Shaping a minibinder against a GIY-YIG nuclease

The target, a GIY-YIG nuclease family protein from Gammaproteobacteria or possibly one domain of it, has this sequence: MNISLARLDAREKWSVYLILASDTSLYCGITNDVERRFKQHQTGKGAKYFRGRQPVKVAWQLNNLTHRQAAAIEPKIKKLSRKRKCQLVNQQSNYSELEQILATK

The starting design is a helical minibinder of 81 residues: MKFTKKMHKAVEKYAKKLSASSKPVAEGLEAVKKAKTPEEMREKLLDLMGSASRKGDFKAMDLLSDARDELTELIEEAERQ

The predicted pose of the binder on its target:
């Protein structure tokens, strides 16, 4: 019964996430481990974006995606206005709610 | 769009970091360097991230993610000109 869940490997499960930065911007990325990636950004070992900005917290994330799903979603989230990114954060949007936000522009 | 000098320099910087930490991913990056456009290179970097992740090479995956992020910024910078 639960053997199929044990076959799910962190290497094969992707997340898309938003990090609140110290300048109040929202950084969008994809990873297979949000906690590891946040720590890298936090300690200066991550993206160049954080060389002049401190990552404050993971404001929103959507987990259990395939690599292709995360890759398709990321550019759509990056193109959202700050207001719409804040909507994702404030609602803690799931996949279905994200699709509604992406459809309404 | 055409490659800029900044784009080439960014890719070479990450190629050096990857060769120090992951030979198979560094070899894959040589194929990425053959991309004809920066947009194609961005997509090839994404594919290589997936490959690194499936191999459990998360350090290489994260370096590739950094490379892709920097390339994306440079593409957007070039589009604003």
């Amino acid at each position: 019964m639960n053997i199929s869940l044990a076959r799910l490997d962190a290497r094969e499960k992707w997340s898309v996430y938003l990090i609140l930065a110290s300048d109040t911007s929202l950084y969008c990325g994809i990873t297979n481990d949000v906690e590891r990636r946040f720590k890298q950004h936090q300690t200066g070992k991550g993206a160049k974006y954080f060389r002049g900005r401190q990552p404050v917290k993971v404001a929103w994330q959507l987990n259990n995606l395939t690599h292709r799903q995360a890759a398709a979603i990321e550019p759509k989230i990056k193109k959202l206005s700050r207001k719409r990114k804040c909507q994702l954060v404030n609602q803690q949007s799931n996949y279905s709610e994200l699709e509604q936000i992406l459809a309404t522009k | 769009m055409k490659f800029t000098k900044k784009m080439h320099k960014a890719v070479e910087k990450y190629a050096k970091k990857l060769s120090a930490s992951s030979k198979p991913v560094a070899e894959g990056l040589e194929a990425v360097k053959k991309a004809k456009t920066p947009e194609e290179m961005r997509e090839k970097l994404l594919d290589l991230m997936g490959s690194a992740s499936r191999k459990g090479d998360f350090k290489a995956m994260d370096l590739l993610s950094d490379a892709r992020d920097e390339l994306t910024e440079l593409i957007e910078e070039a589009e604003r000109q």

The site on the target includes the helix residues R36, R37, Q40, H67, A71, E74 and K78, the strand residues Y27, I30 and T31, and the loop residues W14, N32 and K48. The binder faces it mainly with helices 3 and 4. All structures and changes in binding described here are computed, not measured. Each round makes one or more substitutions in the binder and is compared with the current lead, the best design up to that point.

What does K13M+S53D do to the starting design? The binder's K13, in helix 1, lies near the like charge of target R51. Its S53, in helix 3, rests against target W14 and hydrogen bonds to N32 and the backbone of R11. Predicted binding is about the same, and the starting design stays. M13 has no lasting contact, while D53 hydrogen bonds to target W14 and N32 and forms a salt bridge with the target's own K13. Binder R54 gains a salt bridge to target D9, but binder F58 leaves target R11, so gains and losses may cancel.

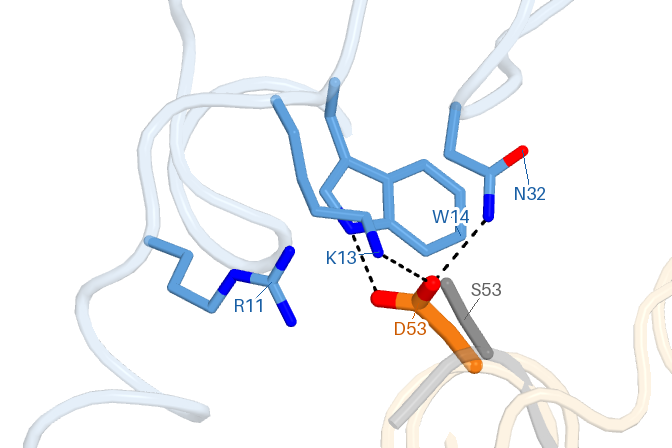
S53D with target R11, K13, W14 and N32, showing the old side chain in gray, the new one in orange and target residues in blue. Each close-up shows one of several predicted models, with close polar atoms joined by dashes; the text follows the consensus of the predictions, so the two can differ.

How does G50A+F58N fare? The binder's G50, in helix 3, only grazes target W14 and H67, and its F58, in helix 4, lies against target R11, N32 and R36. This design is predicted to bind more tightly and becomes the current lead. A50 sits against target H67, and N58 keeps the contact with R36. Binder D47 and D69 gain salt bridges to target R68 and R37 respectively, though some contacts go, including a backbone hydrogen bond from binder L46 to target H67. Alanine may fill a small gap and steady the helix, and asparagine may suit polar neighbors, but neither can be credited alone.

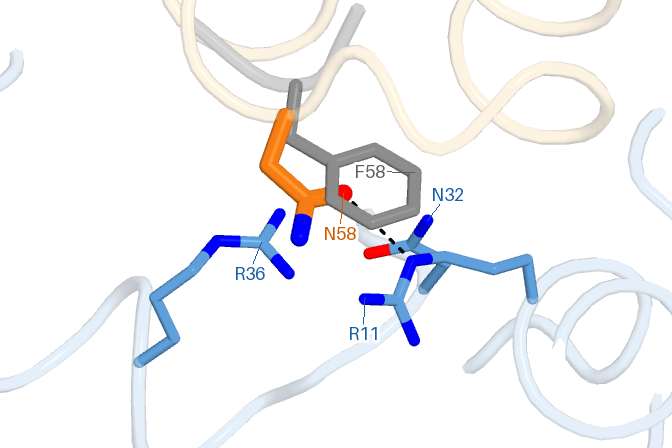
F58N with target R11, N32 and R36.

What happens with A50T? The methyl group of binder A50 touches target H67. The variant is predicted to bind more weakly, so alanine stays. T50 touches the same histidine and gains no new partner. Its branched side chain probably fits less well here, and threonine is also less favorable in a helix.

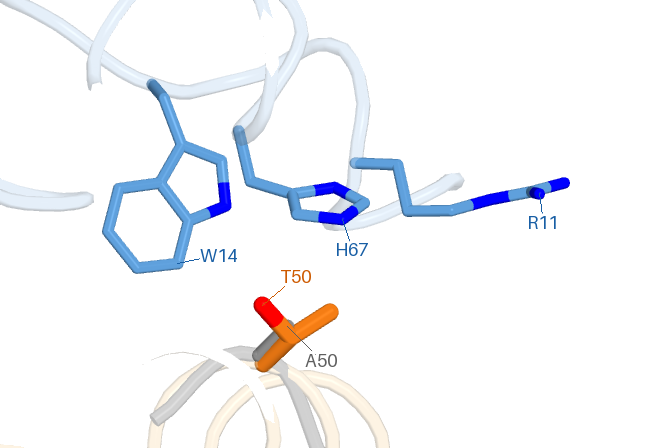
A50T with target R11, W14 and H67.

What about G56E+S65R? The binder's G56 is in a loop with no lasting target contact, and its S65, in helix 4, brushes target I30 and R37. The pair is predicted to bind much more weakly and is dropped. E56 reaches nothing on the target. R65 hydrogen bonds to target Q40 but presses against R37, bringing positive charge close to both it and R36, and binder D69 loses its hydrogen bond to target Y27. Crowding and repulsion are plausible causes, although losing a flexible loop glycine could also matter.

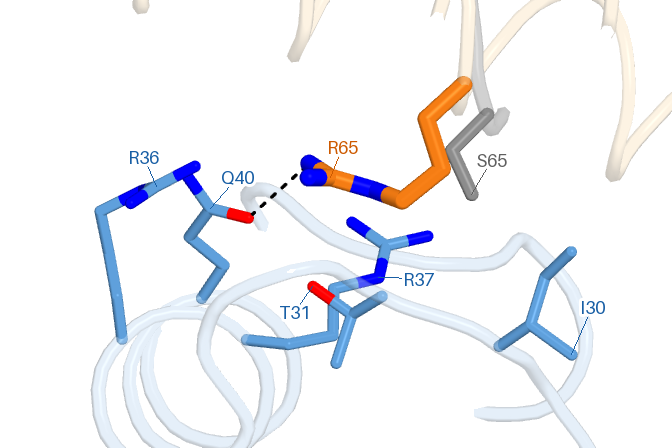
S65R with target I30, R36, R37 and Q40.

Does N58D+I75M change anything? Both sit in the binder's helix 4, where N58 leans on target R36 and I75 has no steady partner on the target. The prediction hardly moves, and the current lead stands. D58 adds a salt bridge with R36, M75 stays clear of the target, and binder D47 loses its bridge to target R68. An added ion pair may bring little when both charges must give up water to form it.

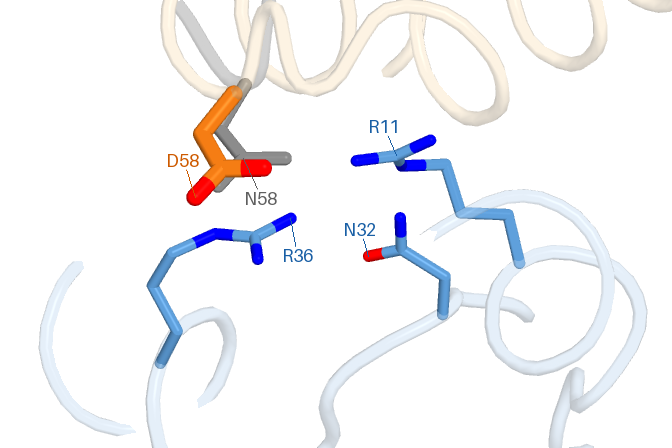
N58D with target R11, N32 and R36.

How does S65M compare? Binder S65 has only light contact with target I30 and R37. With methionine, the design is predicted to bind more weakly, and serine is retained. M65 lies against target T31 and R37. Since this side chain is uncharged, the result suggests that size is a problem at position 65, and may have been for arginine too.

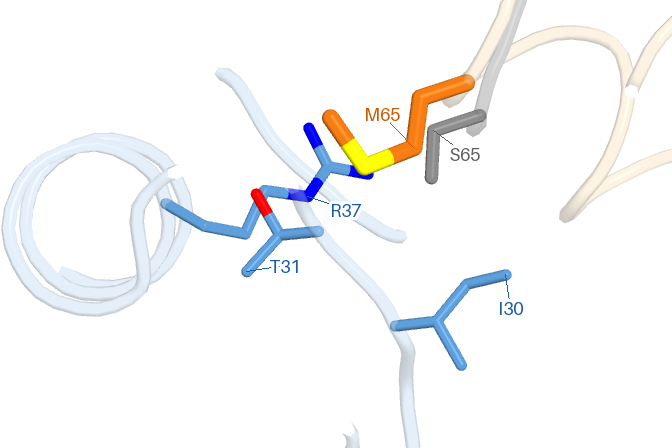
S65M with target I30, T31 and R37.

What comes of E70Y? The binder's E70, in helix 4, forms a salt bridge with target K48. Binding is predicted to be essentially unchanged, and the substitution is not kept. Y70 rests against the same lysine, so contact with the ring may make up for the ion pair, or this contact may matter little.

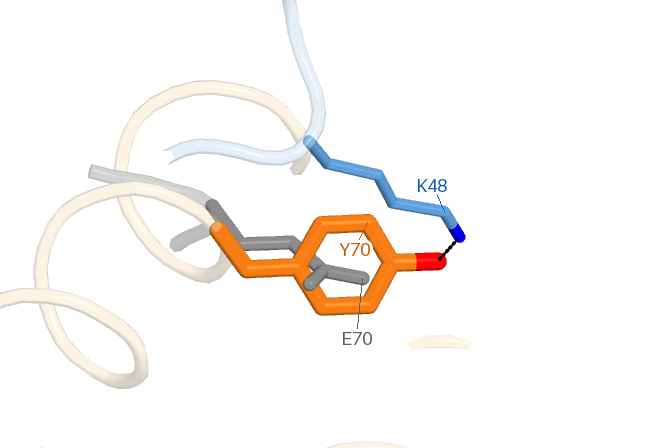
E70Y with target K48.

What is the effect of A50L+R54W? In the binder's helix 3, A50 touches target H67 and R54 skims target E12 and H67. The result is predicted to bind far more weakly and is set aside. L50 reaches target W14 as well as H67, and W54 lies against target R7 and R11, but binder L46 comes away from H67. The added bulk may prevent the helix from seating as before, with either substitution or both responsible.

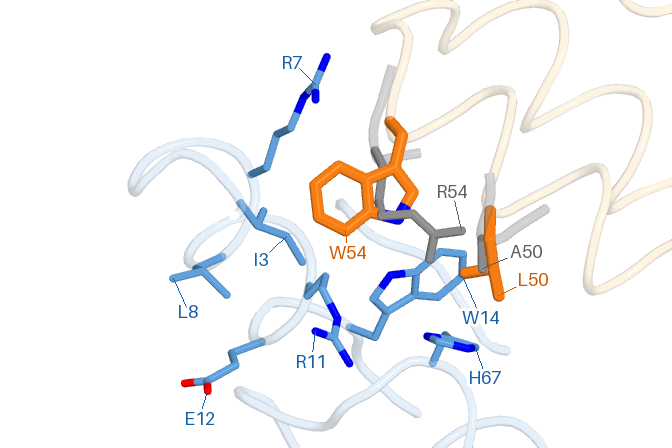
A50L+R54W with target R7, R11, E12, W14 and H67.

How does the interface respond to S53W? In the current lead, binder S53 hydrogen bonds to target N32. Much weaker binding is predicted, so serine remains. W53 touches target E12, W14 and N32, but the hydrogen bond is gone. Given that aspartate was tolerated in the first round alongside K13M, this position seems to suit a small polar group.

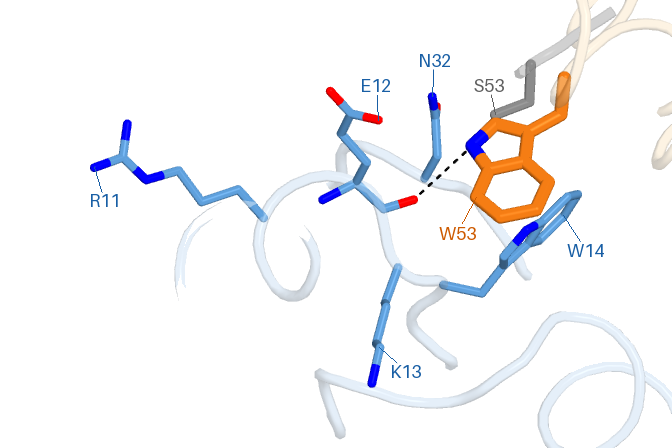
S53W with target E12, W14 and N32.

Does D62E make a difference? The binder's D62, in helix 4, forms a salt bridge with target R36 and both touches and hydrogen bonds to Q40. The glutamate version is predicted to bind more weakly and is rejected. E62 bridges to both target R36 and R37 but loses the Q40 hydrogen bond, and binder M61 slips off target T31. With the charge unchanged, the extra length is the likely cause.

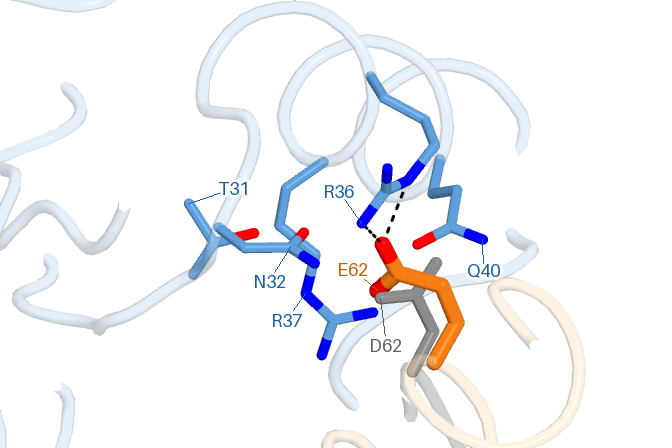
D62E with target R36, R37 and Q40.

What follows from E43R? Binder E43, in helix 3, makes a salt bridge with target R68. The design is predicted to bind about as tightly as the current lead, which stays. R43 finds no steady partner, and binder D47 also loses its bridge to target R68. These ion pairs appear to contribute little.

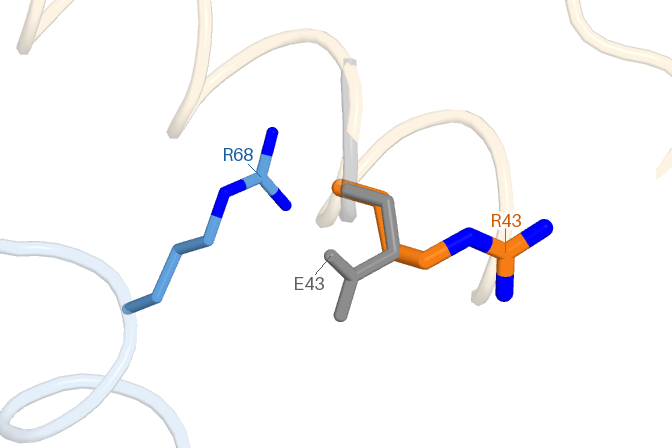
E43R with target R68.

And D47Y? One turn along the same binder helix, D47 also pairs with target R68. There is no clear predicted change, and aspartate is left in place. Y47 makes no lasting target contact, which supports the inference that pairing with this arginine is dispensable.

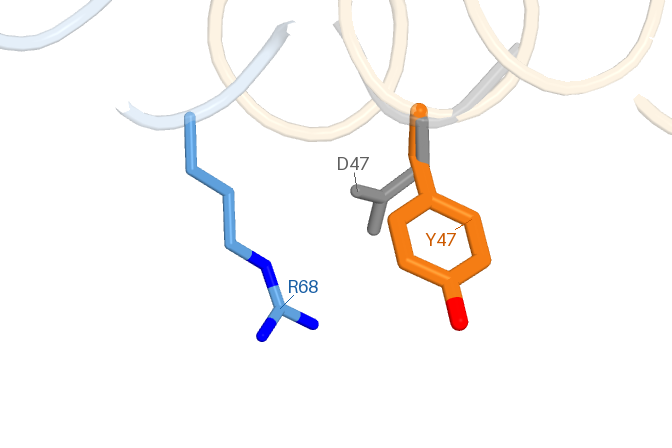
D47Y with target R68.

Where does A50S+R68Q lead? Binder A50 rests on target H67, while the binder's own R68, in helix 4, forms a salt bridge with target E74. The variant is predicted to bind much more weakly and goes no further. S50 still touches H67, and Q68 keeps only a hydrogen bond to E74. Binder R42 gains contacts with target A71 and P75. Binder L46 trades its side-chain contact with H67 for a backbone hydrogen bond, and binder M61 leaves target T31. The lost charge pair, the more polar residue at 50, or both may underlie the decline.

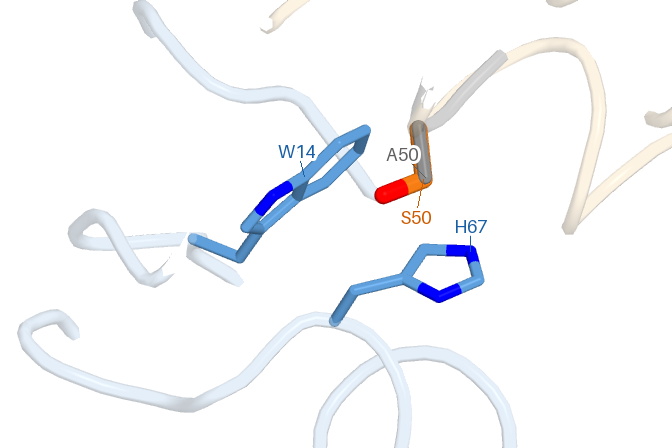
A50S with target W14 and H67.

What does D62N do? Binder D62 holds target R36 by a salt bridge and Q40 by a hydrogen bond. Predicted binding is comparable, so the current lead is unchanged. N62 hydrogen bonds to both residues, and binder S53 settles against target N32. Set beside the glutamate result, this suggests that length and hydrogen-bond geometry matter more than charge here.

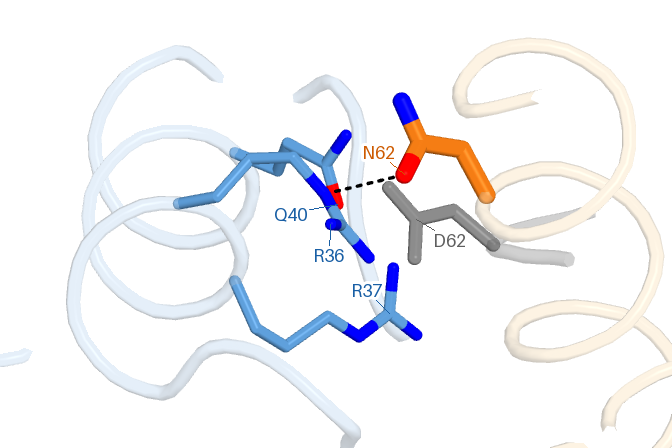
D62N with target R36, R37 and Q40.

How does D62Y+D66E turn out? Binder D62 engages target R36 and Q40, and D66, a turn further along helix 4, forms a salt bridge with target R37. Together the substitutions are predicted to weaken binding greatly, and neither is kept. Y62 lies against target Q40 and K45 and hydrogen bonds to the K45 backbone, giving up the aspartate's bonds. E66 retains the R37 bridge and touches target G46. Binder N58 and M61 lose target R36 and T31 respectively, hinting that the larger side chains displace this stretch of helix.

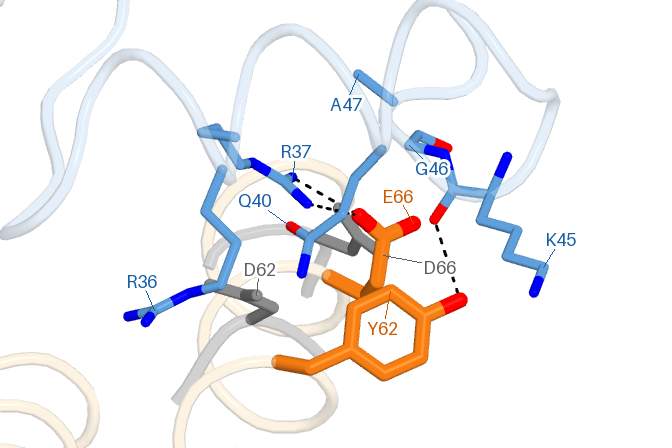
D62Y+D66E with target R36, R37, Q40, K45 and G46.

What about D62Y+E76R? Binder D62 again starts out bonded to target R36 and Q40, while E76, later in helix 4, is only just in contact with target K78. This design is predicted to bind far more weakly and is discarded. Y62 rests against target R36, R37 and Q40 without a salt bridge or hydrogen bond, and R76 remains marginal. Binder N58 and M61 lose the same contacts as in the previous round. The shared tyrosine is the likeliest cause, though it is never tested alone.

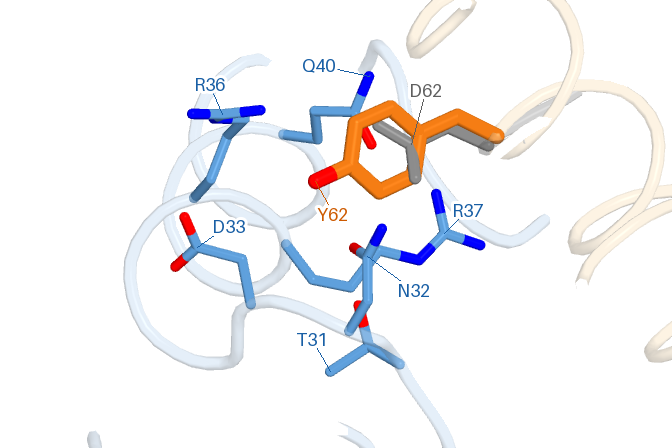
D62Y with target R36, R37 and Q40.

What is the outcome of M61F? The binder's M61, in helix 4, nestles against target W14, T31 and N32. The new design is predicted to bind more tightly and takes over as the current lead, carrying G50A+F58N with it. F61 touches the same residues, so no new partner explains the gain. A rigid aromatic ring probably fills the space beside the tryptophan better than a flexible methionine.

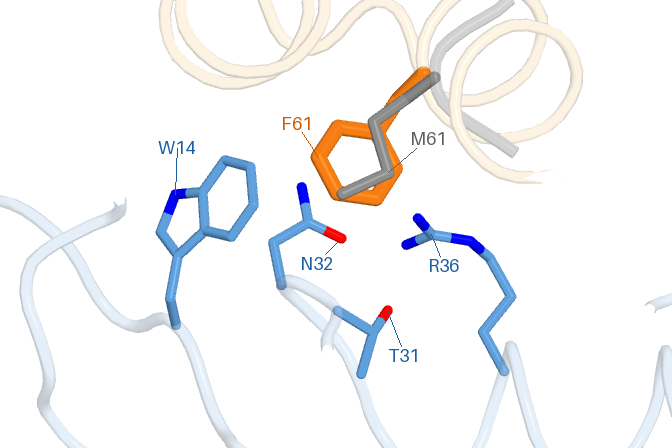
M61F with target W14, T31, N32 and R36.

Does K33L have an effect? Binder K33, in helix 2, makes no lasting contact with the target. Predicted binding stays level, and lysine is retained. L33 is also out of contact, which probably explains the indifference.

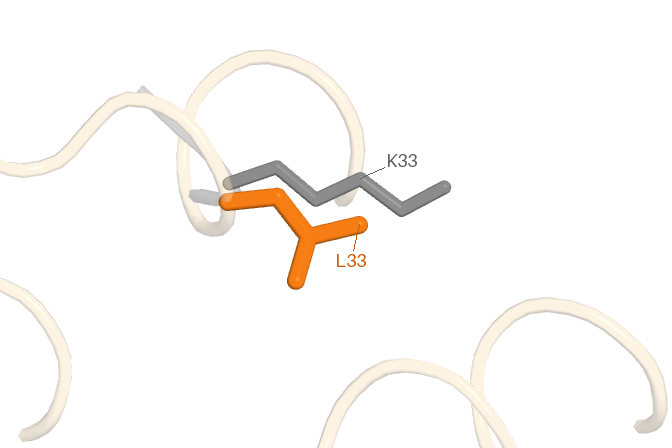
K33L, with no target residue near enough to draw.

What does L71I bring? Binder L71 belongs to helix 4 but has no steady target partner. The variant is predicted to bind about as well and is not adopted. I71 does not engage the target either, and this conservative exchange seems to leave the interface undisturbed.

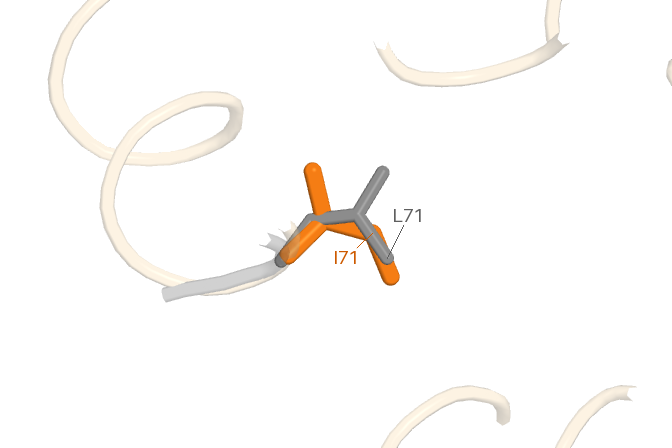
L71I, with no target residue near enough to draw.

The best design overall carries G50A+F58N+M61F. It has a confidently modelled interface and is predicted to bind more tightly than the starting design. Its sequence is: MKFTKKMHKAVEKYAKKLSASSKPVAEGLEAVKKAKTPEEMREKLLDLMASASRKGDNKAFDLLSDARDELTELIEEAERQ

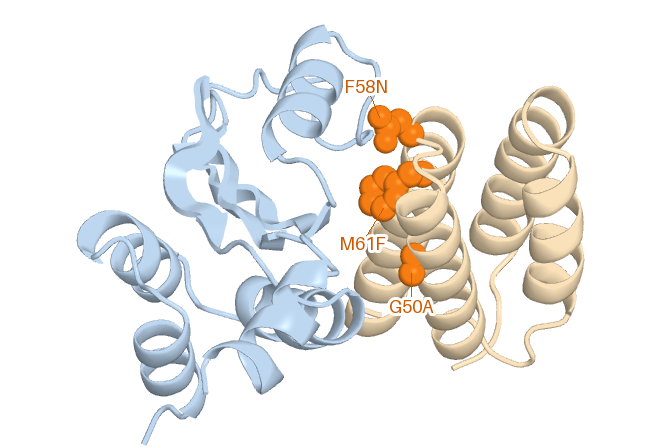
The final complex, with the target in pale blue, the binder in pale orange and the side chains that differ from the start as orange spheres.

What does this target want from a binder? The predictions favor a snug nonpolar patch around target W14 and H67, made from binder L46, M49, a small alanine at 50 and an aromatic ring at 61. Beside it they favor compact polar side chains: serine at 53 for target N32, asparagine or aspartate at 58 for R36, aspartate or asparagine at 62 for R36 and Q40, and serine at 65 for R37. Binder D66 and D69 pair with target R37 and binder R68 with target E74, although none is tested alone.

Binder positions 33, 43, 47, 70 and 71 tolerate the substitutions tried, and extra salt bridges do not by themselves promise tighter predicted binding. The predictions argue against larger side chains at binder positions 50, 53, 62 and 65, even when they touch more of the target, and suggest caution with positive charge beside target R36 and R37.